The starting design is an 83-residue minibinder against an HPt domain-containing protein from Vibrio. All structures and binding effects here are computed, not measured.

Target: MIDFSPFFKELDNNSESIQLVLEAFLEEYRDCQRTINQLYKEQNWPQLFMLAHSLKGILTSFGETEVSALLTNIETQSRVNGPVNEVDINEICQLMPLVEFQVKRELDKSIDSPEQCE

Starting design: EMSLPHPFLLVLIIILPLLQQLLDDDDDVDDEEIIEEVKKEIKKFMKFYADNHDDDDDIVFVFGAYKFLMSIAKRLIKRRRKR

In silico complex, binder last:
Amino acid sequence: MIDFSPFFKELDNNSESIQLVLEAFLEEYRDCQRTINQLYKEQNWPQLFMLAHSLKGILTSFGETEVSALLTNIETQSRVNGPVNEVDINEICQLMPLVEFQVKRELDKSIDSPEQCE
Amino acid sequence: EMSLPHPFLLVLIIILPLLQQLLDDDDDVDDEEIIEEVKKEIKKFMKFYADNHDDDDDIVFVFGAYKFLMSIAKRLIKRRRKR
Repeated sequence: MIDFSPFFKELDNNSESIQLVLEAFLEEYRDCQRTINQLYKEQNWPQLFMLAHSLKGILTSFGETEVSALLTNIETQSRVNGPVNEVDINEICQLMPLVEFQVKRELDKSIDSPEQCE
Repeated sequence: EMSLPHPFLLVLIIILPLLQQLLDDDDDVDDEEIIEEVKKEIKKFMKFYADNHDDDDDIVFVFGAYKFLMSIAKRLIKRRRKR
């Protein structure tokens, strides 16, 4: 369970800001585990590094910890041109849909109760 | 010693108020001009980080997340233009 509260507080609990960020996240990173897996299979370590680094920064800012830890491993390995651990890739593929569900759930709360997210 | 928040958060704190201000004044400013001001502020922020850090990880974040950051800006413009 991601605790978004510190992140939302940094946005002054402003519902428009929260909605913009979460909507943009879902647009840009929905199903990103497919891209991660494809970059792994292609051994495209520079692009895998870039994606892992960026996604980790966003997820840690949201208060996410599990996928963030796996992305740290992948980032470290891809930064030195691999090889990247397939177990970590597979775990990310299993966990990212749960992250996306939690983000969507928070977005829906913000739309339904803007005063509470302010 | 400075403990800076993650650049994602700092960019959001800078970008969102700037966009709101520009859009509030926006009878004469087109969307491309607003986007260029956002890019300009991101570049200033990146230079600040480069001058104050030993490695470029914060700059790498902004490059890797650039489409995401610009999607936030474009979505705000779209919402305000519907009004």

The binder rests on its first and third helices. In helix 1, F8, L9 and L12 gather around target F7. Helix 3 sets V60 against target F49, M50 and H53, fits F68 among target A24, F25, E28, Y29 and I58, and pairs its arginines with target E16, E23 and E27.

## Trial 1

Problem: Does L16I/M46I make the binder–target association less stable?

Solution: No, predicted association becomes more stable. In helix 1, L16 only grazes target S17 and L20, whereas I16 settles against S17. Position 46, in helix 2, has no lasting target contact either way. Isoleucine may fit better at 16, but neither change is tested alone. Both are kept.

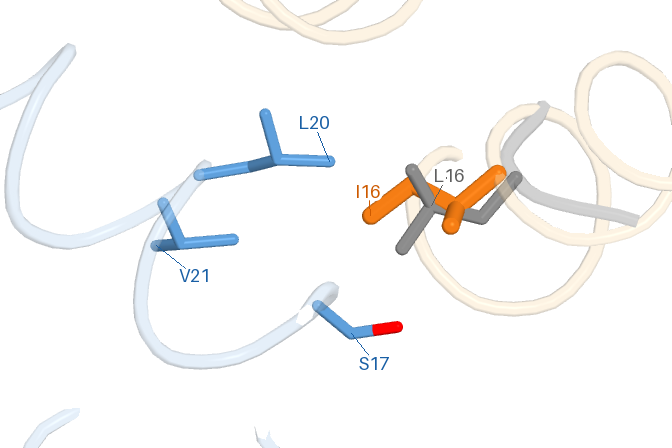
L16I beside target S17, L20 and V21, with the old side chain gray, the new one orange and target residues blue. Each close-up shows one of several predicted models, with close polar atoms joined by dashes; the text goes by what most predictions agree on, which may be fewer bonds.

## Trial 2

Problem: Could you tell me whether V60L/G64Q improves affinity for the target?

Solution: Yes, predicted affinity improves. In helix 3, L60 keeps valine's partners, target F49, M50 and H53. Where glycine hardly reaches, Q64 lies against target M50 and S54 and hydrogen-bonds to the M50 backbone. Together the larger side chains probably fill spare room, and both carry forward.

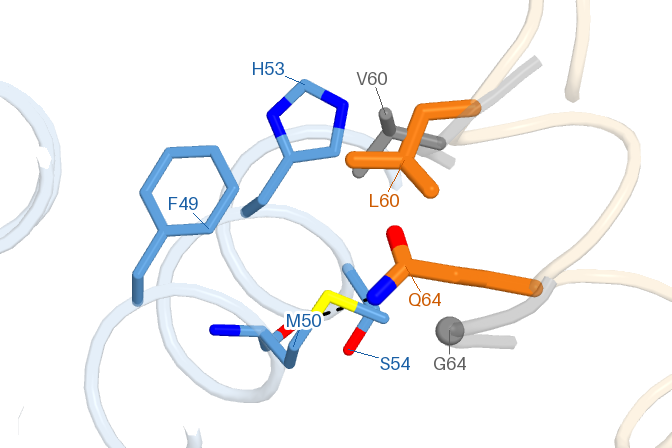
V60L/G64Q with target F49, M50, H53 and S54.

## Trial 3

Problem: What does F68L do to binding?

Solution: It greatly impairs predicted binding. Leucine retains target A24, E28 and I58 but loses V21, F25 and Y29, apparently being too small to span this largely hydrophobic patch. F68 stays.

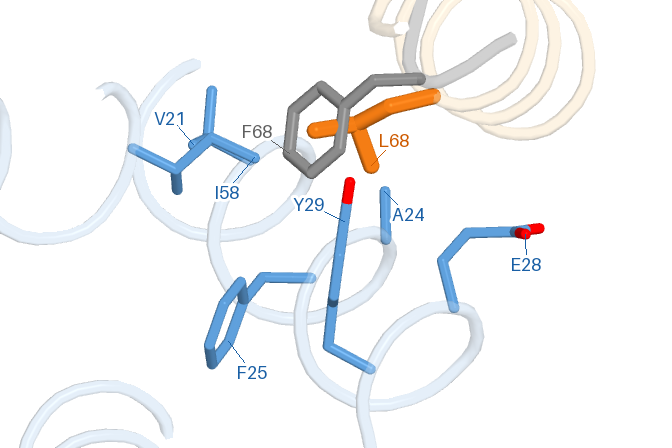
F68L among target V21, F25, Y29 and I58.

## Trial 4

Problem: Is F68L/R80N favourable or unfavourable for binding?

Solution: Strongly unfavourable, by prediction. L68 loses target V21 and F25, while N80, near the binder's end, lacks the charge for arginine's salt bridge to target E16. Since F68L is costly alone, the share due to R80N is unclear.

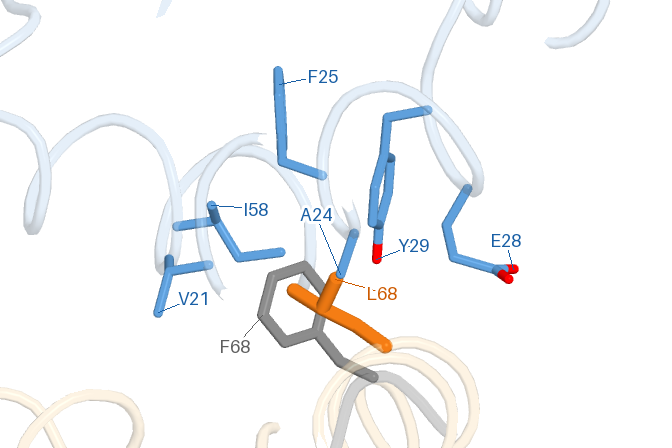
F68L with target V21, A24, F25 and Y29.

## Trial 5

Problem: Does H6M/F61W make the association less stable?

Solution: Yes, the modelled association becomes much less stable. Binder loop residue 6 loses its contact with target G57. In helix 3, F61 covers target S54, G57 and I58, but W61 merely brushes H53. Tryptophan may be too bulky to lie there, though either change could be responsible.

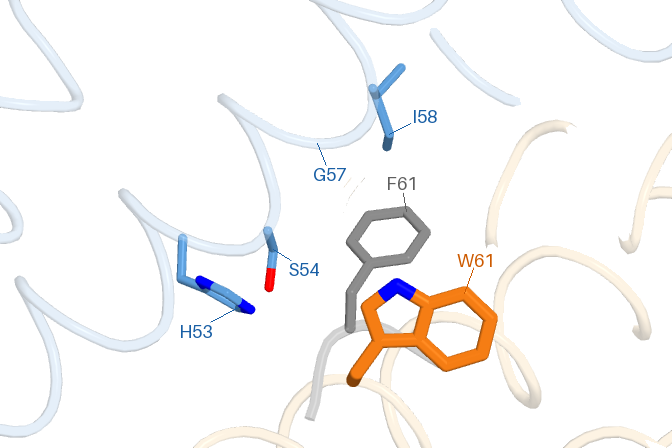
F61W near target H53, S54, G57 and I58.

## Trial 6

Problem: Would you say L9K/L12D improves affinity?

Solution: No, predicted affinity is about steady. The two helix 1 positions give up packing against target F7, E10 and V21. Instead, K9 forms a salt bridge with target D12, and binder D12 hydrogen-bonds to target S17, though it sits near the like-charged target D12. Polar gains may offset hydrophobic losses. The leucines stay.

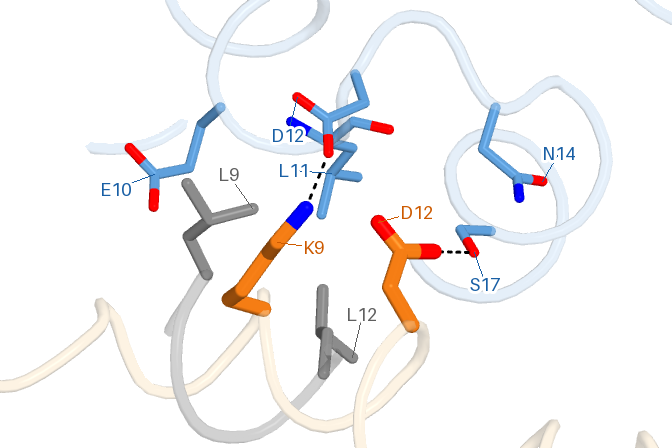
L9K/L12D near target E10, D12 and S17, with the old binder laid onto the new pose.

## Trial 7

Problem: How does P5G affect binding?

Solution: It leaves predicted binding essentially unchanged. Neither proline nor the more flexible glycine holds a target contact from this loop position, which probably explains the indifference. P5 is retained.

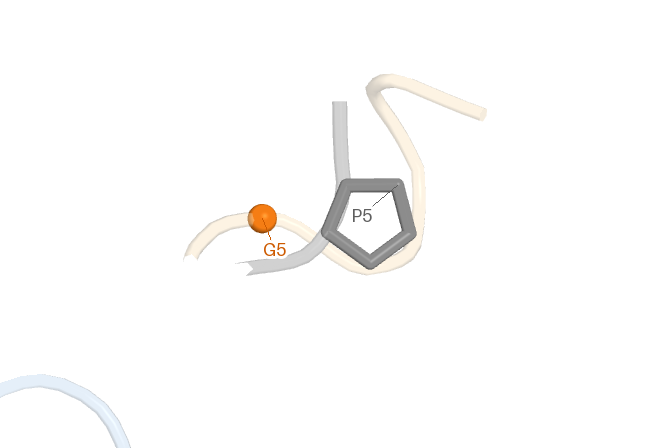
P5G, with no target residue close enough to draw.

## Trial 8

Problem: Is I13V/L60N favourable or unfavourable?

Solution: Highly unfavourable in the prediction. Binder position 13 only skims target E10 with either residue. N60 keeps target M50 but loses F49 and H53, suggesting that a polar amide suits these rings less well than leucine does, although that change is not isolated.

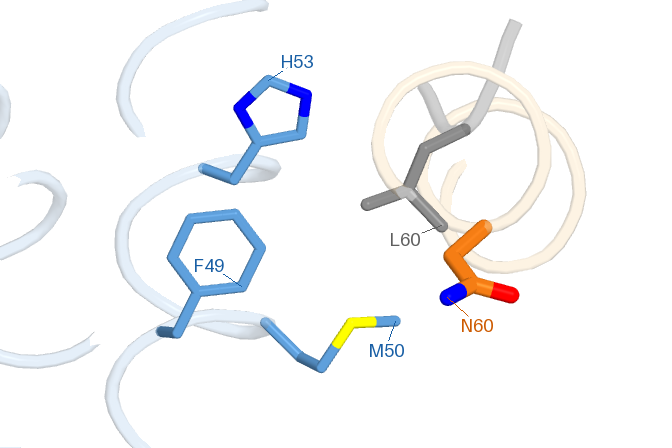
L60N beside target F49, M50 and H53.

## Trial 9

Problem: Does L9Q/R79S destabilise the association?

Solution: Yes, computed stability falls sharply. Q9 holds target F7 but loses E10. Binder R79 touches target E16, hydrogen-bonds to Q19 and forms a salt bridge with E23; the short, neutral serine does none of this. Both losses may contribute.

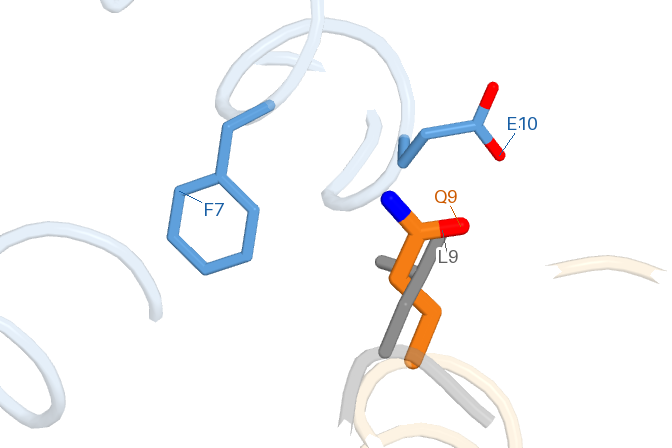
L9Q beside target F7 and E10.

## Trial 10

Problem: Can you tell me whether F8L/I72V improves affinity?

Solution: No, predicted affinity drops steeply. L8 keeps target I58 but loses F7 and S61. In helix 3, V72 scarcely reaches target L20 and V21, against which isoleucine rests. Shrinking both side chains probably loosens the hydrophobic packing.

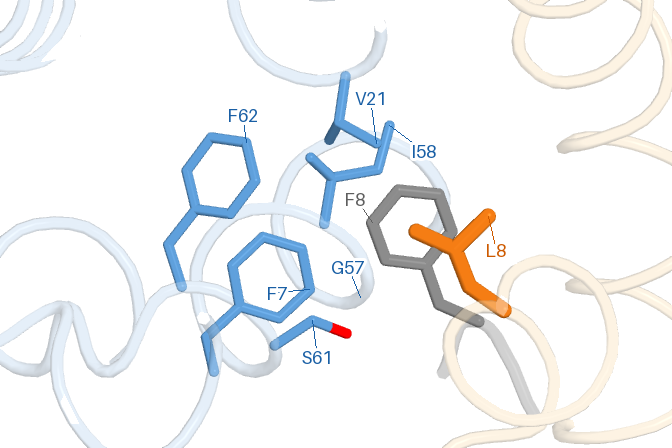
F8L among target F7, I58 and S61.

## Trial 11

Problem: What does F8M do to binding?

Solution: It severely impairs modelled binding. Methionine meets target G57 and I58 but, like leucine, misses F7 and S61. Hydrophobicity alone seems insufficient here; the broad ring may be what bridges these residues.

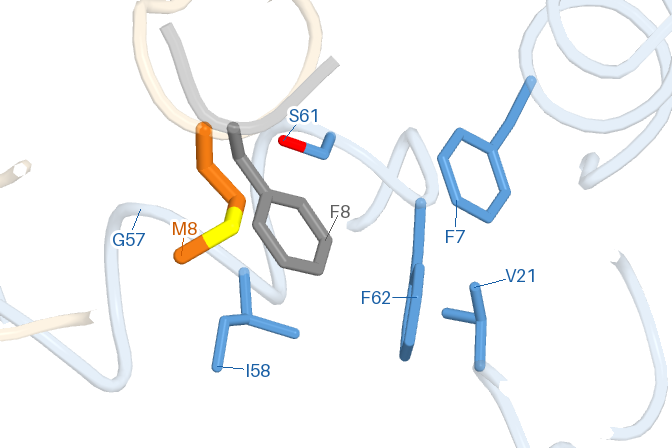
F8M among target F7, G57, I58 and S61.

## Trial 12

Problem: Is R75K/L76F favourable or unfavourable?

Solution: Very unfavourable, as computed. Late in helix 3, K75 keeps the salt bridge to target E27 but loses the one to E23. F76 adds target S17 to leucine's E16 and L20, while binder Q20 loses its hydrogen bond to target E16. The larger ring may disturb its neighbours, but the two effects cannot be separated.

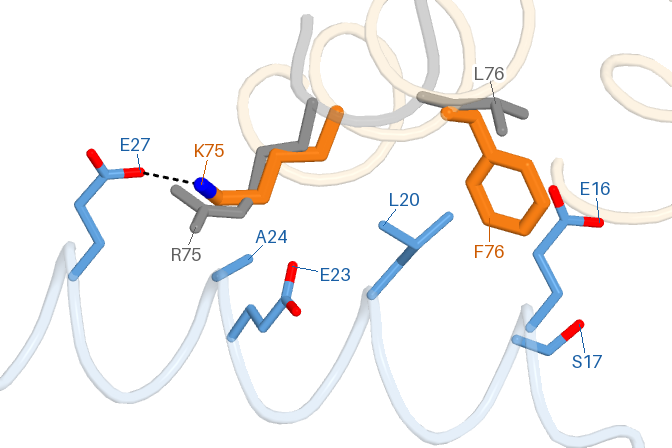
R75K/L76F with target E16, S17, L20, E23 and E27.

## Trial 13

Problem: Does R75Y make the association less stable?

Solution: Yes, it is predicted to be far less stable. Neutral tyrosine cannot reproduce arginine's salt bridges to target E23 and E27. Its placement is too uncertain, however, for contacts to explain the result.

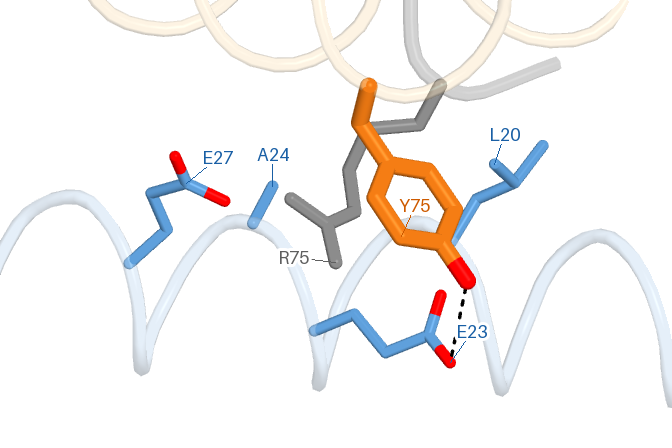
R75Y near target L20, E23, A24 and E27.

## Trial 14

Problem: Do you expect L12A to improve affinity?

Solution: No, computed affinity drops greatly. Alanine loses target F7 and only grazes V21, and binder F8 slips off target F7 and S61. L9K/L12D also removes this leucine without such a cost, perhaps because it supplies polar contacts that alanine cannot.

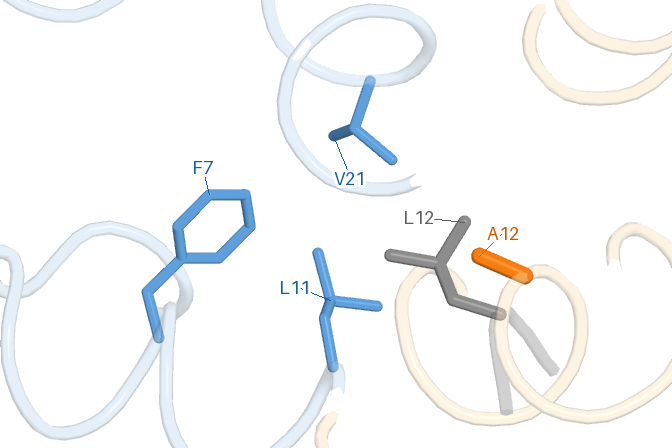
L12A with target F7, L11 and V21.

## Trial 15

Problem: What effect does H6E/F68L have on binding?

Solution: It markedly impairs predicted binding. E6 trades contact with target G57 for a hydrogen bond to T60, while L68 again loses target V21, F25 and Y29. The new bond apparently cannot make up for the missing ring.

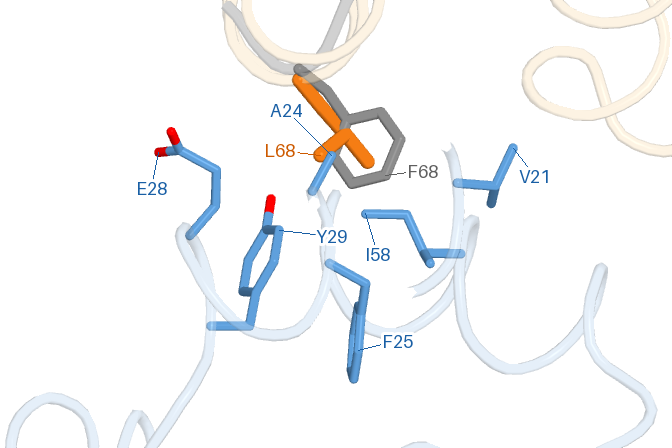
F68L near target V21, F25, E28 and Y29.

## Trial 16

Problem: Is H6R/Q64N favourable or unfavourable?

Solution: Strongly unfavourable, as modelled. R6 likewise leaves target G57 to hydrogen-bond with T60. N64, one carbon shorter than glutamine, loses the bond to the target M50 backbone and hardly meets M50 or S54. Reach may matter at 64, though the loop change could also contribute.

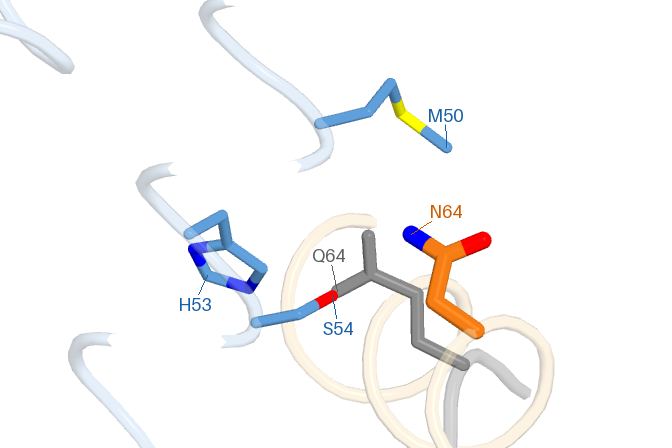
Q64N beside target M50, H53 and S54.

## Trial 17

Problem: Does I13S/F68W weaken the association?

Solution: Yes, predicted association is much weaker. S13 gains a hydrogen bond to target E10 and W68 keeps all of phenylalanine's partners, so their own contacts do not explain it. Elsewhere, binder F8 and L12 leave target F7, and binder S71 loses its bond to target E27, perhaps because the larger ring shifts the binder.

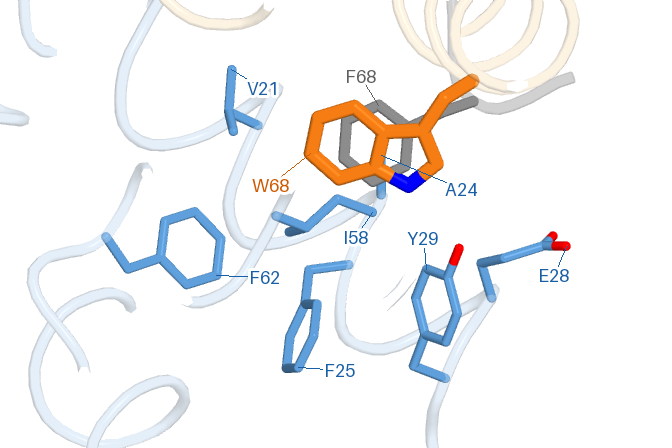
F68W among target V21, F25, Y29, I58 and F62.

## Trial 18

Problem: Could you say whether R75N improves affinity?

Solution: Yes, predicted affinity improves over the best design so far. Asparagine replaces the salt bridges to target E23 and E27 with a hydrogen bond to E27, and binder S71 gains contact with target A24. A compact polar residue may let helix 3 settle better, though the contacts do not clearly explain the gain. The change is kept.

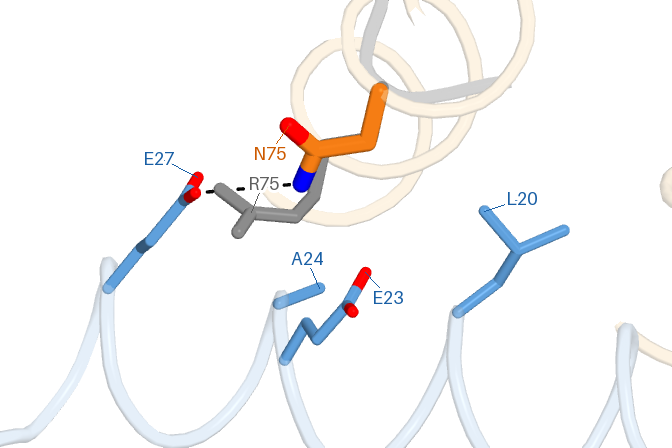
R75N near target L20, E23, A24 and E27.

## Trial 19

Problem: What does P5G/F68L do to binding?

Solution: It greatly impairs computed binding. G5 makes no lasting contact, and L68 loses target V21, F25, Y29 and I58, resting only on A24 and E28. The earlier single changes point to F68L as the cause.

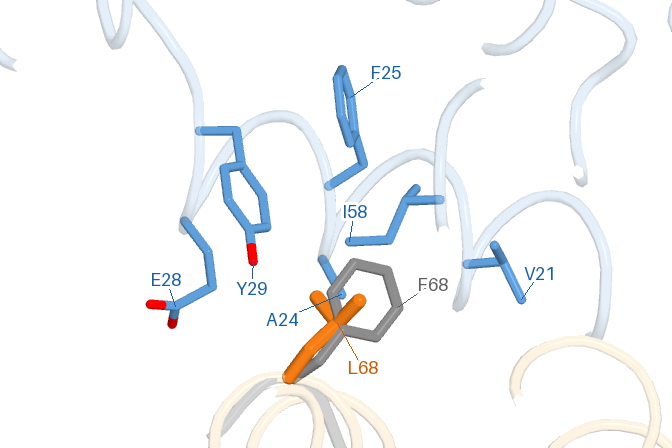
F68L with target A24, F25, E28, Y29 and I58.

## What the target wants

The best design overall carries L16I/M46I/V60L/G64Q/R75N and is predicted to bind far better than the start.

Final design: EMSLPHPFLLVLIIIIPLLQQLLDDDDDVDDEEIIEEVKKEIKKFIKFYADNHDDDDDILFVFQAYKFLMSIAKNLIKRRRKR

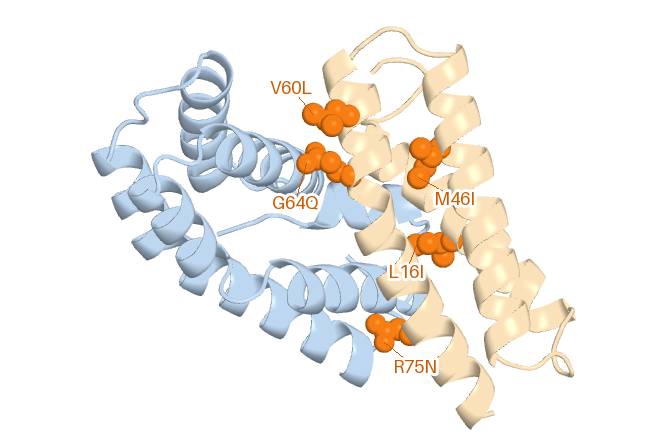
The whole final complex, with the target pale blue, the binder pale orange and side chains that differ from the start as orange spheres.

The predictions favour phenylalanine at binder positions 8 and 68, covering the target's hydrophobic surface around F7, F25, Y29 and I58, with L12 in support. On the evidence of paired changes, they also favour leucine at 60, phenylalanine at 61, isoleucine at 16 and 72, and a glutamine at 64 long enough to reach the target backbone.

Along the target's acidic stretch, they favour asparagine at binder position 75 and, less certainly, arginine at 79, so more salt bridges are not always better. They argue against replacing the rings at 8 and 68 with aliphatic side chains, against alanine at 12 or tyrosine at 75, and, more tentatively, against tryptophan at 61 or 68.